Side-chain swaps in a minibinder against a Streptomyces polyketide cyclase/dehydrase

The target was a polyketide cyclase/dehydrase from Streptomyces.

Target sequence: MTSRSVVVERRIAVGQGPAWEALTDLAGMERVLSGVSKVEIITEGAFGVGTRWRETRRMFGKEATEEMWVTACEPPERYVVEAGSHGTRYVSEWLLRADGPSATTVRMTFTAVPPGGVRGLLARILGGVGARAVGQAVVRDLDDIAAAVEGRRG

Starting binder sequence: DTKIYLDGKEYTKAEFHNDKEMFKEFIKSLEKAIKVLEKRGPKSKEAKKNLKLAKKALKKAKKLYKSGDGDIDDIKFYLNKALNALINVIENL

Backbone model:
Amino acid sequence: MTSRSVVVERRIAVGQGPAWEALTDLAGMERVLSGVSKVEIITEGAFGVGTRWRETRRMFGKEATEEMWVTACEPPERYVVEAGSHGTRYVSEWLLRADGPSATTVRMTFTAVPPGGVRGLLARILGGVGARAVGQAVVRDLDDIAAAVEGRRG
Amino acid sequence: DTKIYLDGKEYTKAEFHNDKEMFKEFIKSLEKAIKVLEKRGPKSKEAKKNLKLAKKALKKAKKLYKSGDGDIDDIKFYLNKALNALINVIENL
Repeated sequence: MTSRSVVVERRIAVGQGPAWEALTDLAGMERVLSGVSKVEIITEGAFGVGTRWRETRRMFGKEATEEMWVTACEPPERYVVEAGSHGTRYVSEWLLRADGPSATTVRMTFTAVPPGGVRGLLARILGGVGARAVGQAVVRDLDDIAAAVEGRRG
Repeated sequence: DTKIYLDGKEYTKAEFHNDKEMFKEFIKSLEKAIKVLEKRGPKSKEAKKNLKLAKKALKKAKKLYKSGDGDIDDIKFYLNKALNALINVIENL
């Protein structure tokens, strides 16, 4: 296996439009996502291809900052976020499928593509720890988003 | 409500957050990475120092894990410390 991946899928009891708005609201991210301590939006304008931000999270008692950017955006159903670190390319695909007017299934697929050589071998050995951490963070994020949007409906 | 797949294997939410299995796999990954780095034989003073730190931290994490009574937060701390030290070795190859 040359890359590591995690898929998280969660049903949220709001329509696709509200779900899309909640997932793509970078300005609200610090407030809504309990795992995020800081968001620095780099680009101006509406969420779309080329949108770029820095996101700081607490992981294992340490803050880590990653720069992220959007490479695909098909509102209200799909967007792709990329990041890169030390030669590894990270790709997160977000899919939103309406389950009628009052529910949406959100599916995030995360893939890490490591570099070649010795650095790549070590990244592959350690990458499962990273992929699991990303999956745990996304499970929490989707729970936080669900709580925020489902509570707002009530 | 939540479905989770890690490298194609399906997990329940409870399974995915099972600390004991996570620590076991984390320890195995760190041991394997240390073996690879030792075989390469890092040359710089900084790389040698961090490899030693990683081994020491991993030893502490393993002791806590095997005791069965180790604080989960302490185990996480030492595993993370070992990982960060190995990242520093890799950056100074």

All structures and effects on binding described here came from computation, not experiment.

In round 1, H17F gave a likely better binder than the starting design. His17, in the binder's first helix, had rested against target Gln136 and Val139. Phe17 kept both contacts and also reached target Arg140. The larger, less polar ring probably suited the valine and the hydrocarbon stems of its neighbours. This design became the template, the best so far and the base for further swaps.

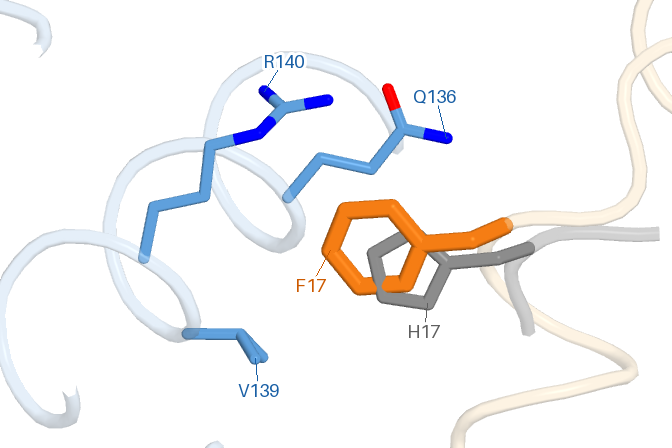
The H17F swap beside target Gln136, Val139 and Arg140, with the old side chain gray, the new one orange and target residues blue. These views use one predicted model apiece and draw its polar contacts as dashes; the text goes by what most predictions agree on, which may be fewer bonds.

With I90A in round 2, the binder was predicted to hold the target about as firmly, and the template stayed unchanged. Ile90, in the binder's fourth helix, had contacted target Arg119 and Leu122 and made a backbone hydrogen bond to the arginine. Ala90 only grazed this patch, which suggested that the branched side chain contributed little overall.

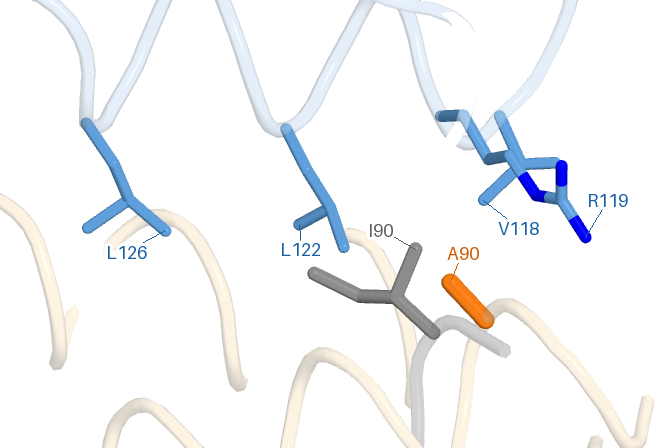
The I90A swap with target Val118, Arg119, Leu122 and Leu126.

In round 3, L93W increased the binder's predicted affinity and was carried forward. Leu93, at the binder's C-terminus, had scarcely reached the target, whereas Trp93 lay against target Val118, plausibly because its broad ring could cover more nonpolar surface. Nearby contacts also shifted: binder Phe26 gained target Leu126, binder Ala33 replaced Ser29 against target Ile125, and binder Arg40 left Val118.

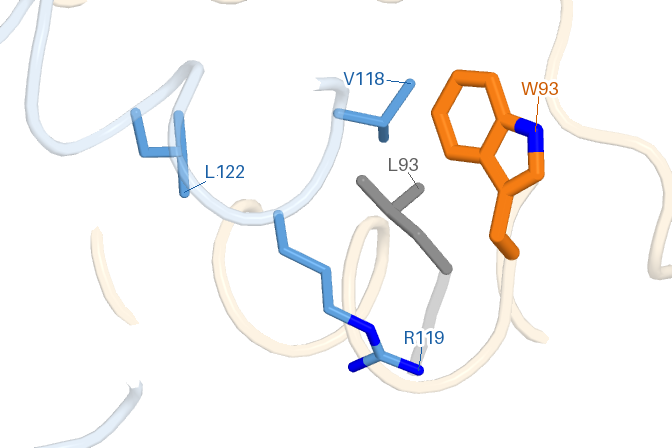
The L93W swap with target Val118, Arg119 and Leu122.

Carrying I90A, retried in round 4, the modelled complex appeared about as stable as the template, and the swap was not kept. Binder Ala90 retained contact with target Val118 and Arg119 but gave up Leu122. A methyl group again seemed sufficient here.

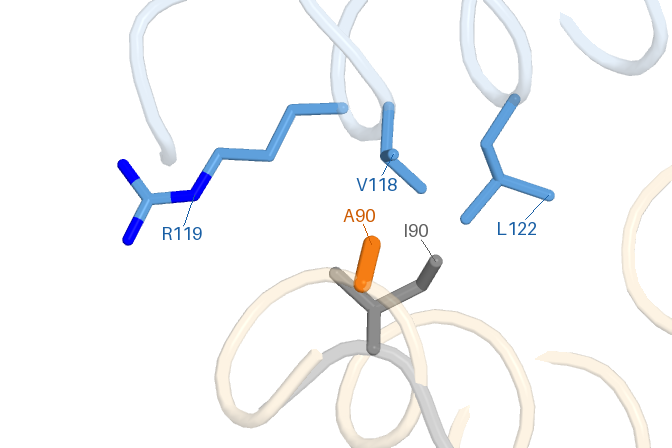
The I90A swap with target Val118, Arg119 and Leu122.

In round 5, F16L+M22E+G70A+N80V gave a likely better binder, which became the template. In the binder's first helix, Leu16 kept the backbone hydrogen bonds to target Arg132 and Gln136, while its packing moved from Arg132 and Gly135 toward Val139. In the second helix, binder Met22 had touched target Phe60 and Arg132. Glu22 stayed against the arginine, a suitable neighbour for an acid, and hydrogen-bonded to Gln136.

Binder Val80 traded the asparagine's hydrogen bond to the backbone of target Phe60 for nonpolar contact with that residue. Binder position 70 had no steady target contact before or after. No single swap could be credited with the gain.

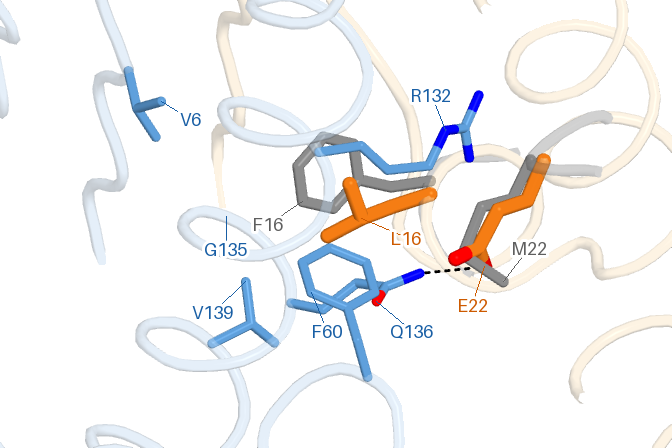
The F16L and M22E swaps with target Phe60, Arg132, Gly135, Gln136 and Val139.

With D1A+I4A+E22A+L30Y in round 6, the binder was expected to hold the target less firmly, and the set was dropped. Shortening Ile4 in the binder's first strand removed its contact with target Val139, and binder Ala22 could not hydrogen-bond to target Gln136. The salt bridge from binder Glu25 to target Arg132 also disappeared. Binder Tyr30 kept target Leu126 and added Val129, while position 1 remained peripheral. The losses probably outweighed the additions, though their separate effects were unresolved.

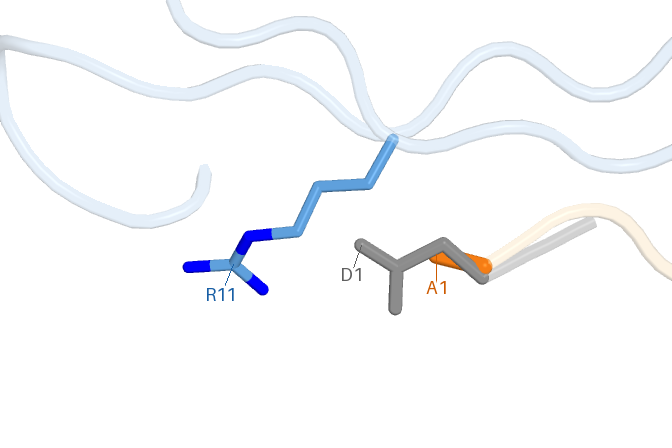
The D1A swap with target Arg11.

In round 7, V80S+I90A increased the computed affinity, and both swaps entered the template. Binder Ser80 stayed against target Phe60, and Ala90 kept target Val118 and Arg119 while losing Leu122. Elsewhere, binder Ala33 and Leu83 gained contact with target Leu126, and binder Asn84 hydrogen-bonded to the backbone of Phe60. Smaller side chains may have let the fourth helix settle more favorably. Since I90A alone had been neutral on earlier templates, the gain plausibly involved Ser80 or the combination.

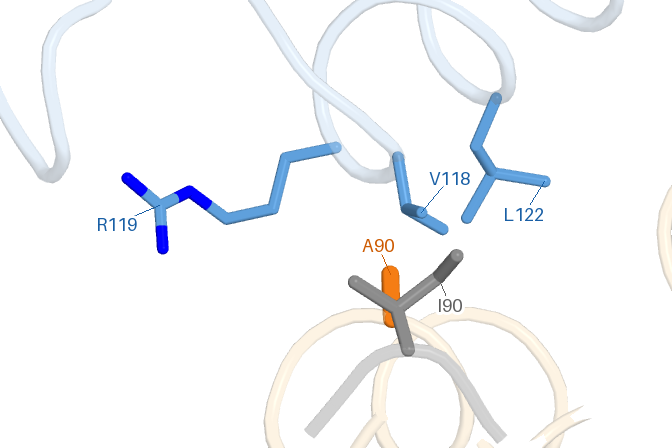
The I90A swap beside target Val118, Arg119 and Leu122.

Carrying R40H in round 8, the modelled complex appeared as stable as the template, which was retained. Arginine and histidine at this second-helix position both leaned on target Leu121, so a full positive charge seemed unnecessary. Binder Leu83 lost contact with target Leu126 at no evident cost.

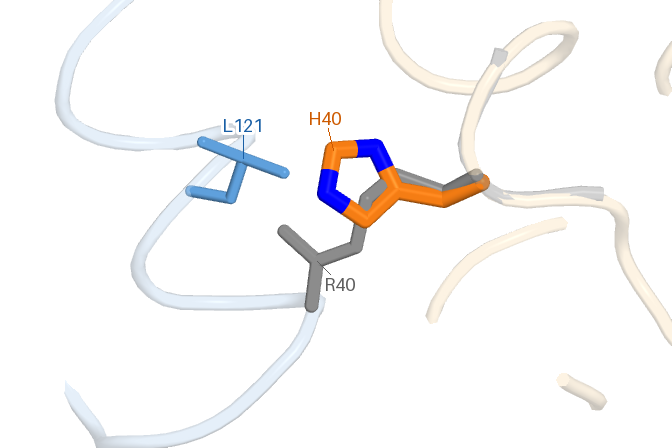
The R40H swap with target Leu121.

In round 9, L16F+R40F+S80N+N84H gave a likely far poorer binder and was discarded. Binder Phe16 returned to target Arg132 and Gly135 at the expense of Val139, and Phe40 kept the contact with target Leu121. In the binder's fourth helix, Asn80 only brushed target Phe60, while His84 lost the hydrogen bond to that residue's backbone and most contact with target Lys62. Binder Phe26 also left Phe60. A loosened hold on this target loop was a plausible cause, but no swap was isolated.

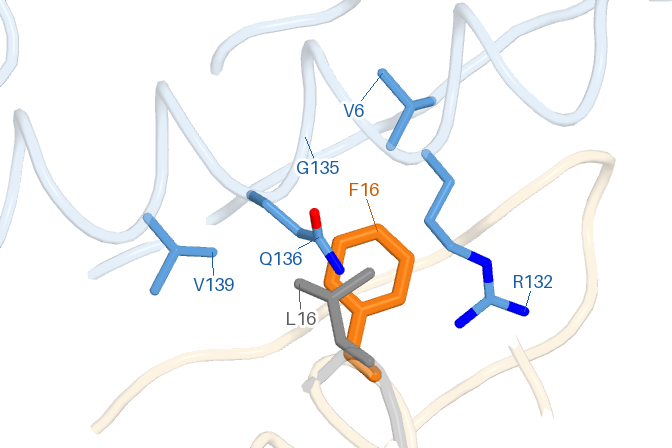
The L16F swap with target Val6, Arg132, Gly135, Gln136 and Val139.

With E22D in round 10, the binder was predicted to hold the target less firmly, so Glu22 stayed. The shorter Asp22 formed a salt bridge with target Arg132 but no longer bonded to Gln136, and binder Glu25 lost its own bridge to the arginine. Glutamate's extra methylene apparently allowed the two binder acids to serve separate partners.

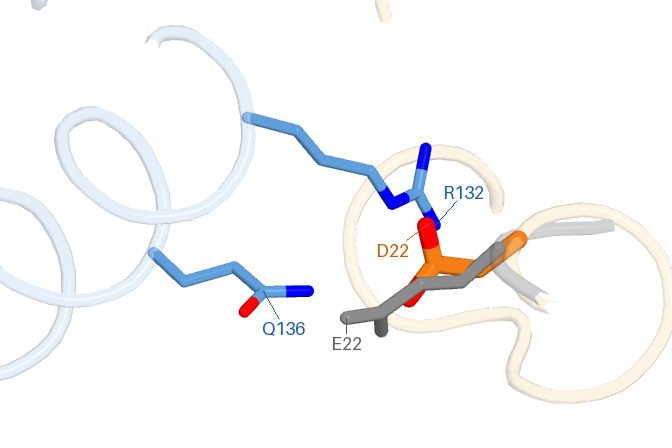
The E22D swap with target Arg132 and Gln136.

In round 11, E25N+A90G decreased the predicted affinity and was not adopted. The binder's neutral Asn25 lost the salt bridge to target Arg132. Binder Glu22 took over that bridge and gave up its bond to target Gln136, echoing the previous round. Binder Gly90 made only faint contact with target Val118 and Arg119, and glycine also tends to destabilize helices. Either swap could have accounted for the decline.

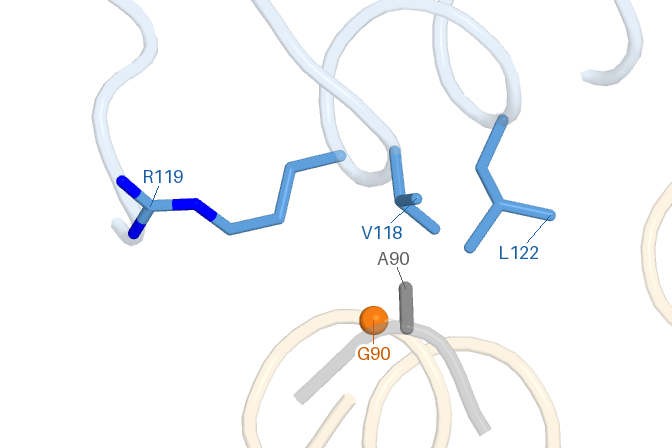
The A90G swap with target Val118, Arg119 and Leu122.

Carrying K3N in round 12, the computed complex appeared as stable as the template, and Lys3 remained. Binder Asn3 preserved the backbone hydrogen bond to target Glu9 and added one through its side chain. The pairing between these strands probably depended mainly on the backbone, with an extra polar bond offering little over hydration.

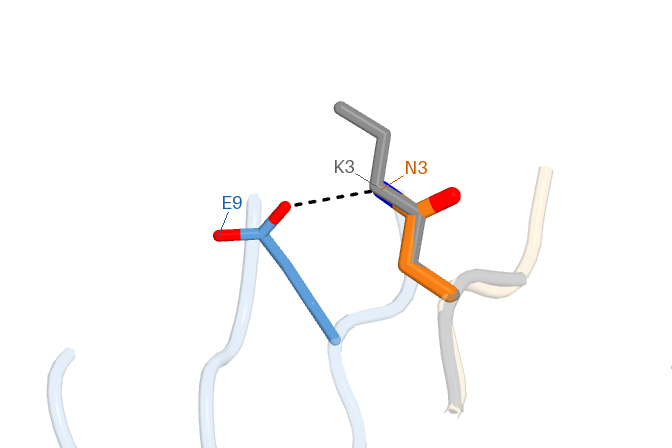
The K3N swap with target Glu9.

In round 13, S29L+W93I gave a likely much poorer binder and was dropped. Binder Leu29, like the serine, only skirted target Ile125, Leu126 and Val129, and Ile93 still met target Val118. These local contacts did not explain the large decline. Farther away, binder Leu83 lost target Phe60 and Leu126, and binder Asn84 lost its bond to Phe60, suggesting a shift of the fourth helix.

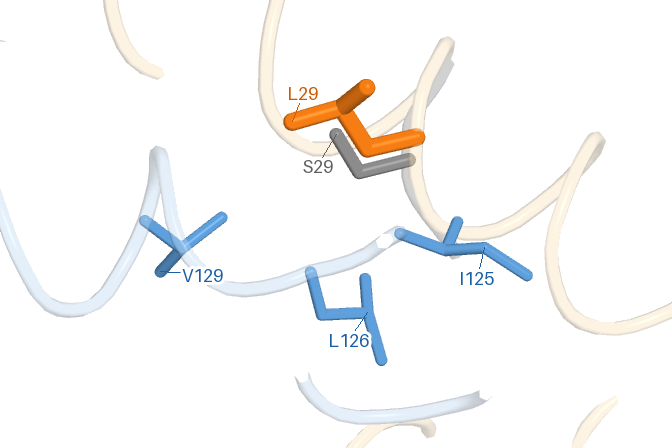
The S29L swap with target Ile125, Leu126 and Val129.

With E22K in round 14, the binder was expected to hold the target far less firmly, and the template stood. Binder Lys22 still lay against target Arg132 but lost the hydrogen bond to Gln136. Binder Ala33 and Leu83 also lost target Leu126. Placing a positive charge beside the arginine probably explained why this swap cost more than aspartate had.

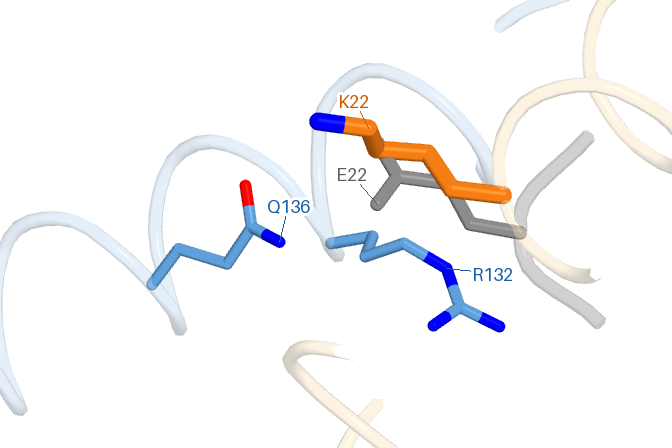
The E22K swap with target Arg132 and Gln136.

In round 15, S80D left the predicted affinity essentially unaltered and was not kept. Binder Asp80 maintained contact with target Phe60 and added a hydrogen bond to the backbone of Gly61. The cost of removing water from a carboxylate may have offset that bond.

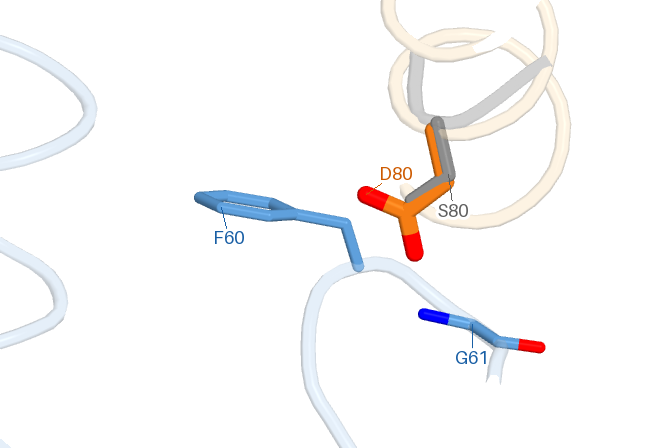
The S80D swap with target Phe60 and Gly61.

Carrying K13F in round 16, the modelled complex appeared far less stable than the template, and the swap was rejected. Lys13, in the binder's first helix, had both rested on target Val139 and formed a salt bridge with Asp143. Phe13 kept only the nonpolar contact, and binder Leu83 lost target Leu126. Because the latter loss had been tolerated in round 8, the missing charge pair was the likelier cause.

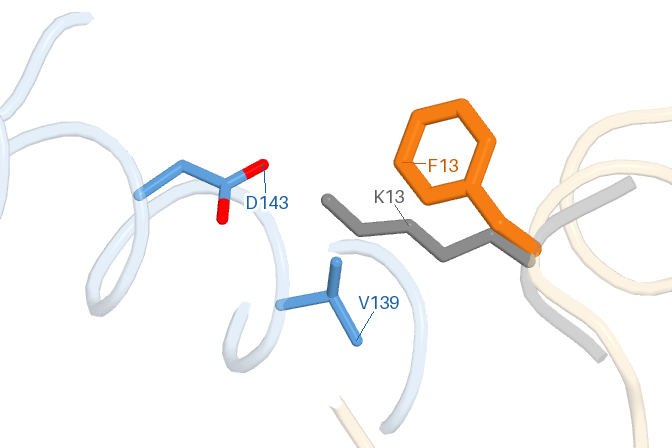
The K13F swap with target Val139 and Asp143.

The best design overall was the template from round 7, which carried F16L+H17F+M22E+G70A+N80S+I90A+L93W relative to the start. It was predicted to bind far better than the starting design, with a confidently modelled interface.

Final binder sequence: DTKIYLDGKEYTKAELFNDKEEFKEFIKSLEKAIKVLEKRGPKSKEAKKNLKLAKKALKKAKKLYKSGDADIDDIKFYLSKALNALINVAENW

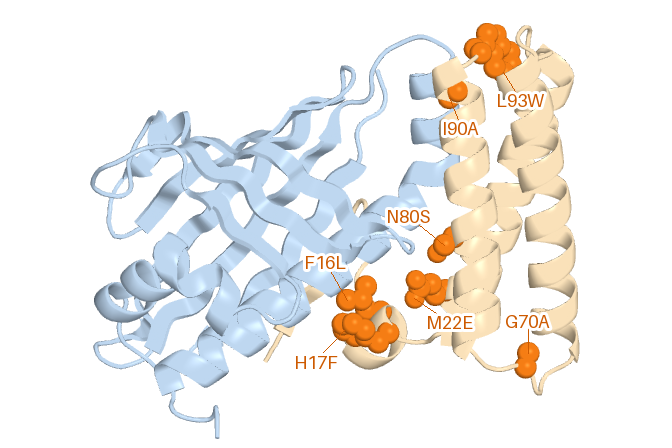
The whole final complex, with the target pale blue, the binder pale orange and side chains that differ from the start as orange spheres.

Taken together, the predictions favored a binder whose residues 3, 5 and 7 paired through the backbone with target Glu9, Val7 and Ser5. Nonpolar binder residues Ile4, Leu16 and Phe17 surrounded target Val139. Beside them, the favored polar arrangement placed binder Lys13 at target Asp143, binder Glu22 at target Gln136 and binder Glu25 at target Arg132. The binder's second and fourth helices covered the target's nonpolar stretch from Val118 to Val129 and its Phe60 loop. On that side of the binder, the predictions favored a large aromatic residue at 93, accepted alanine at 90 and serine or aspartate at 80, and placed Asn84 against the loop's backbone.

The predictions argued most directly against shortening the acid or reversing the charge at binder position 22, and against exchanging the salt bridge at 13 for an aromatic ring. Combinations that loosened contact with target Phe60 also fared poorly, and an added hydrogen bond at binder position 3 or 80 brought no predicted gain.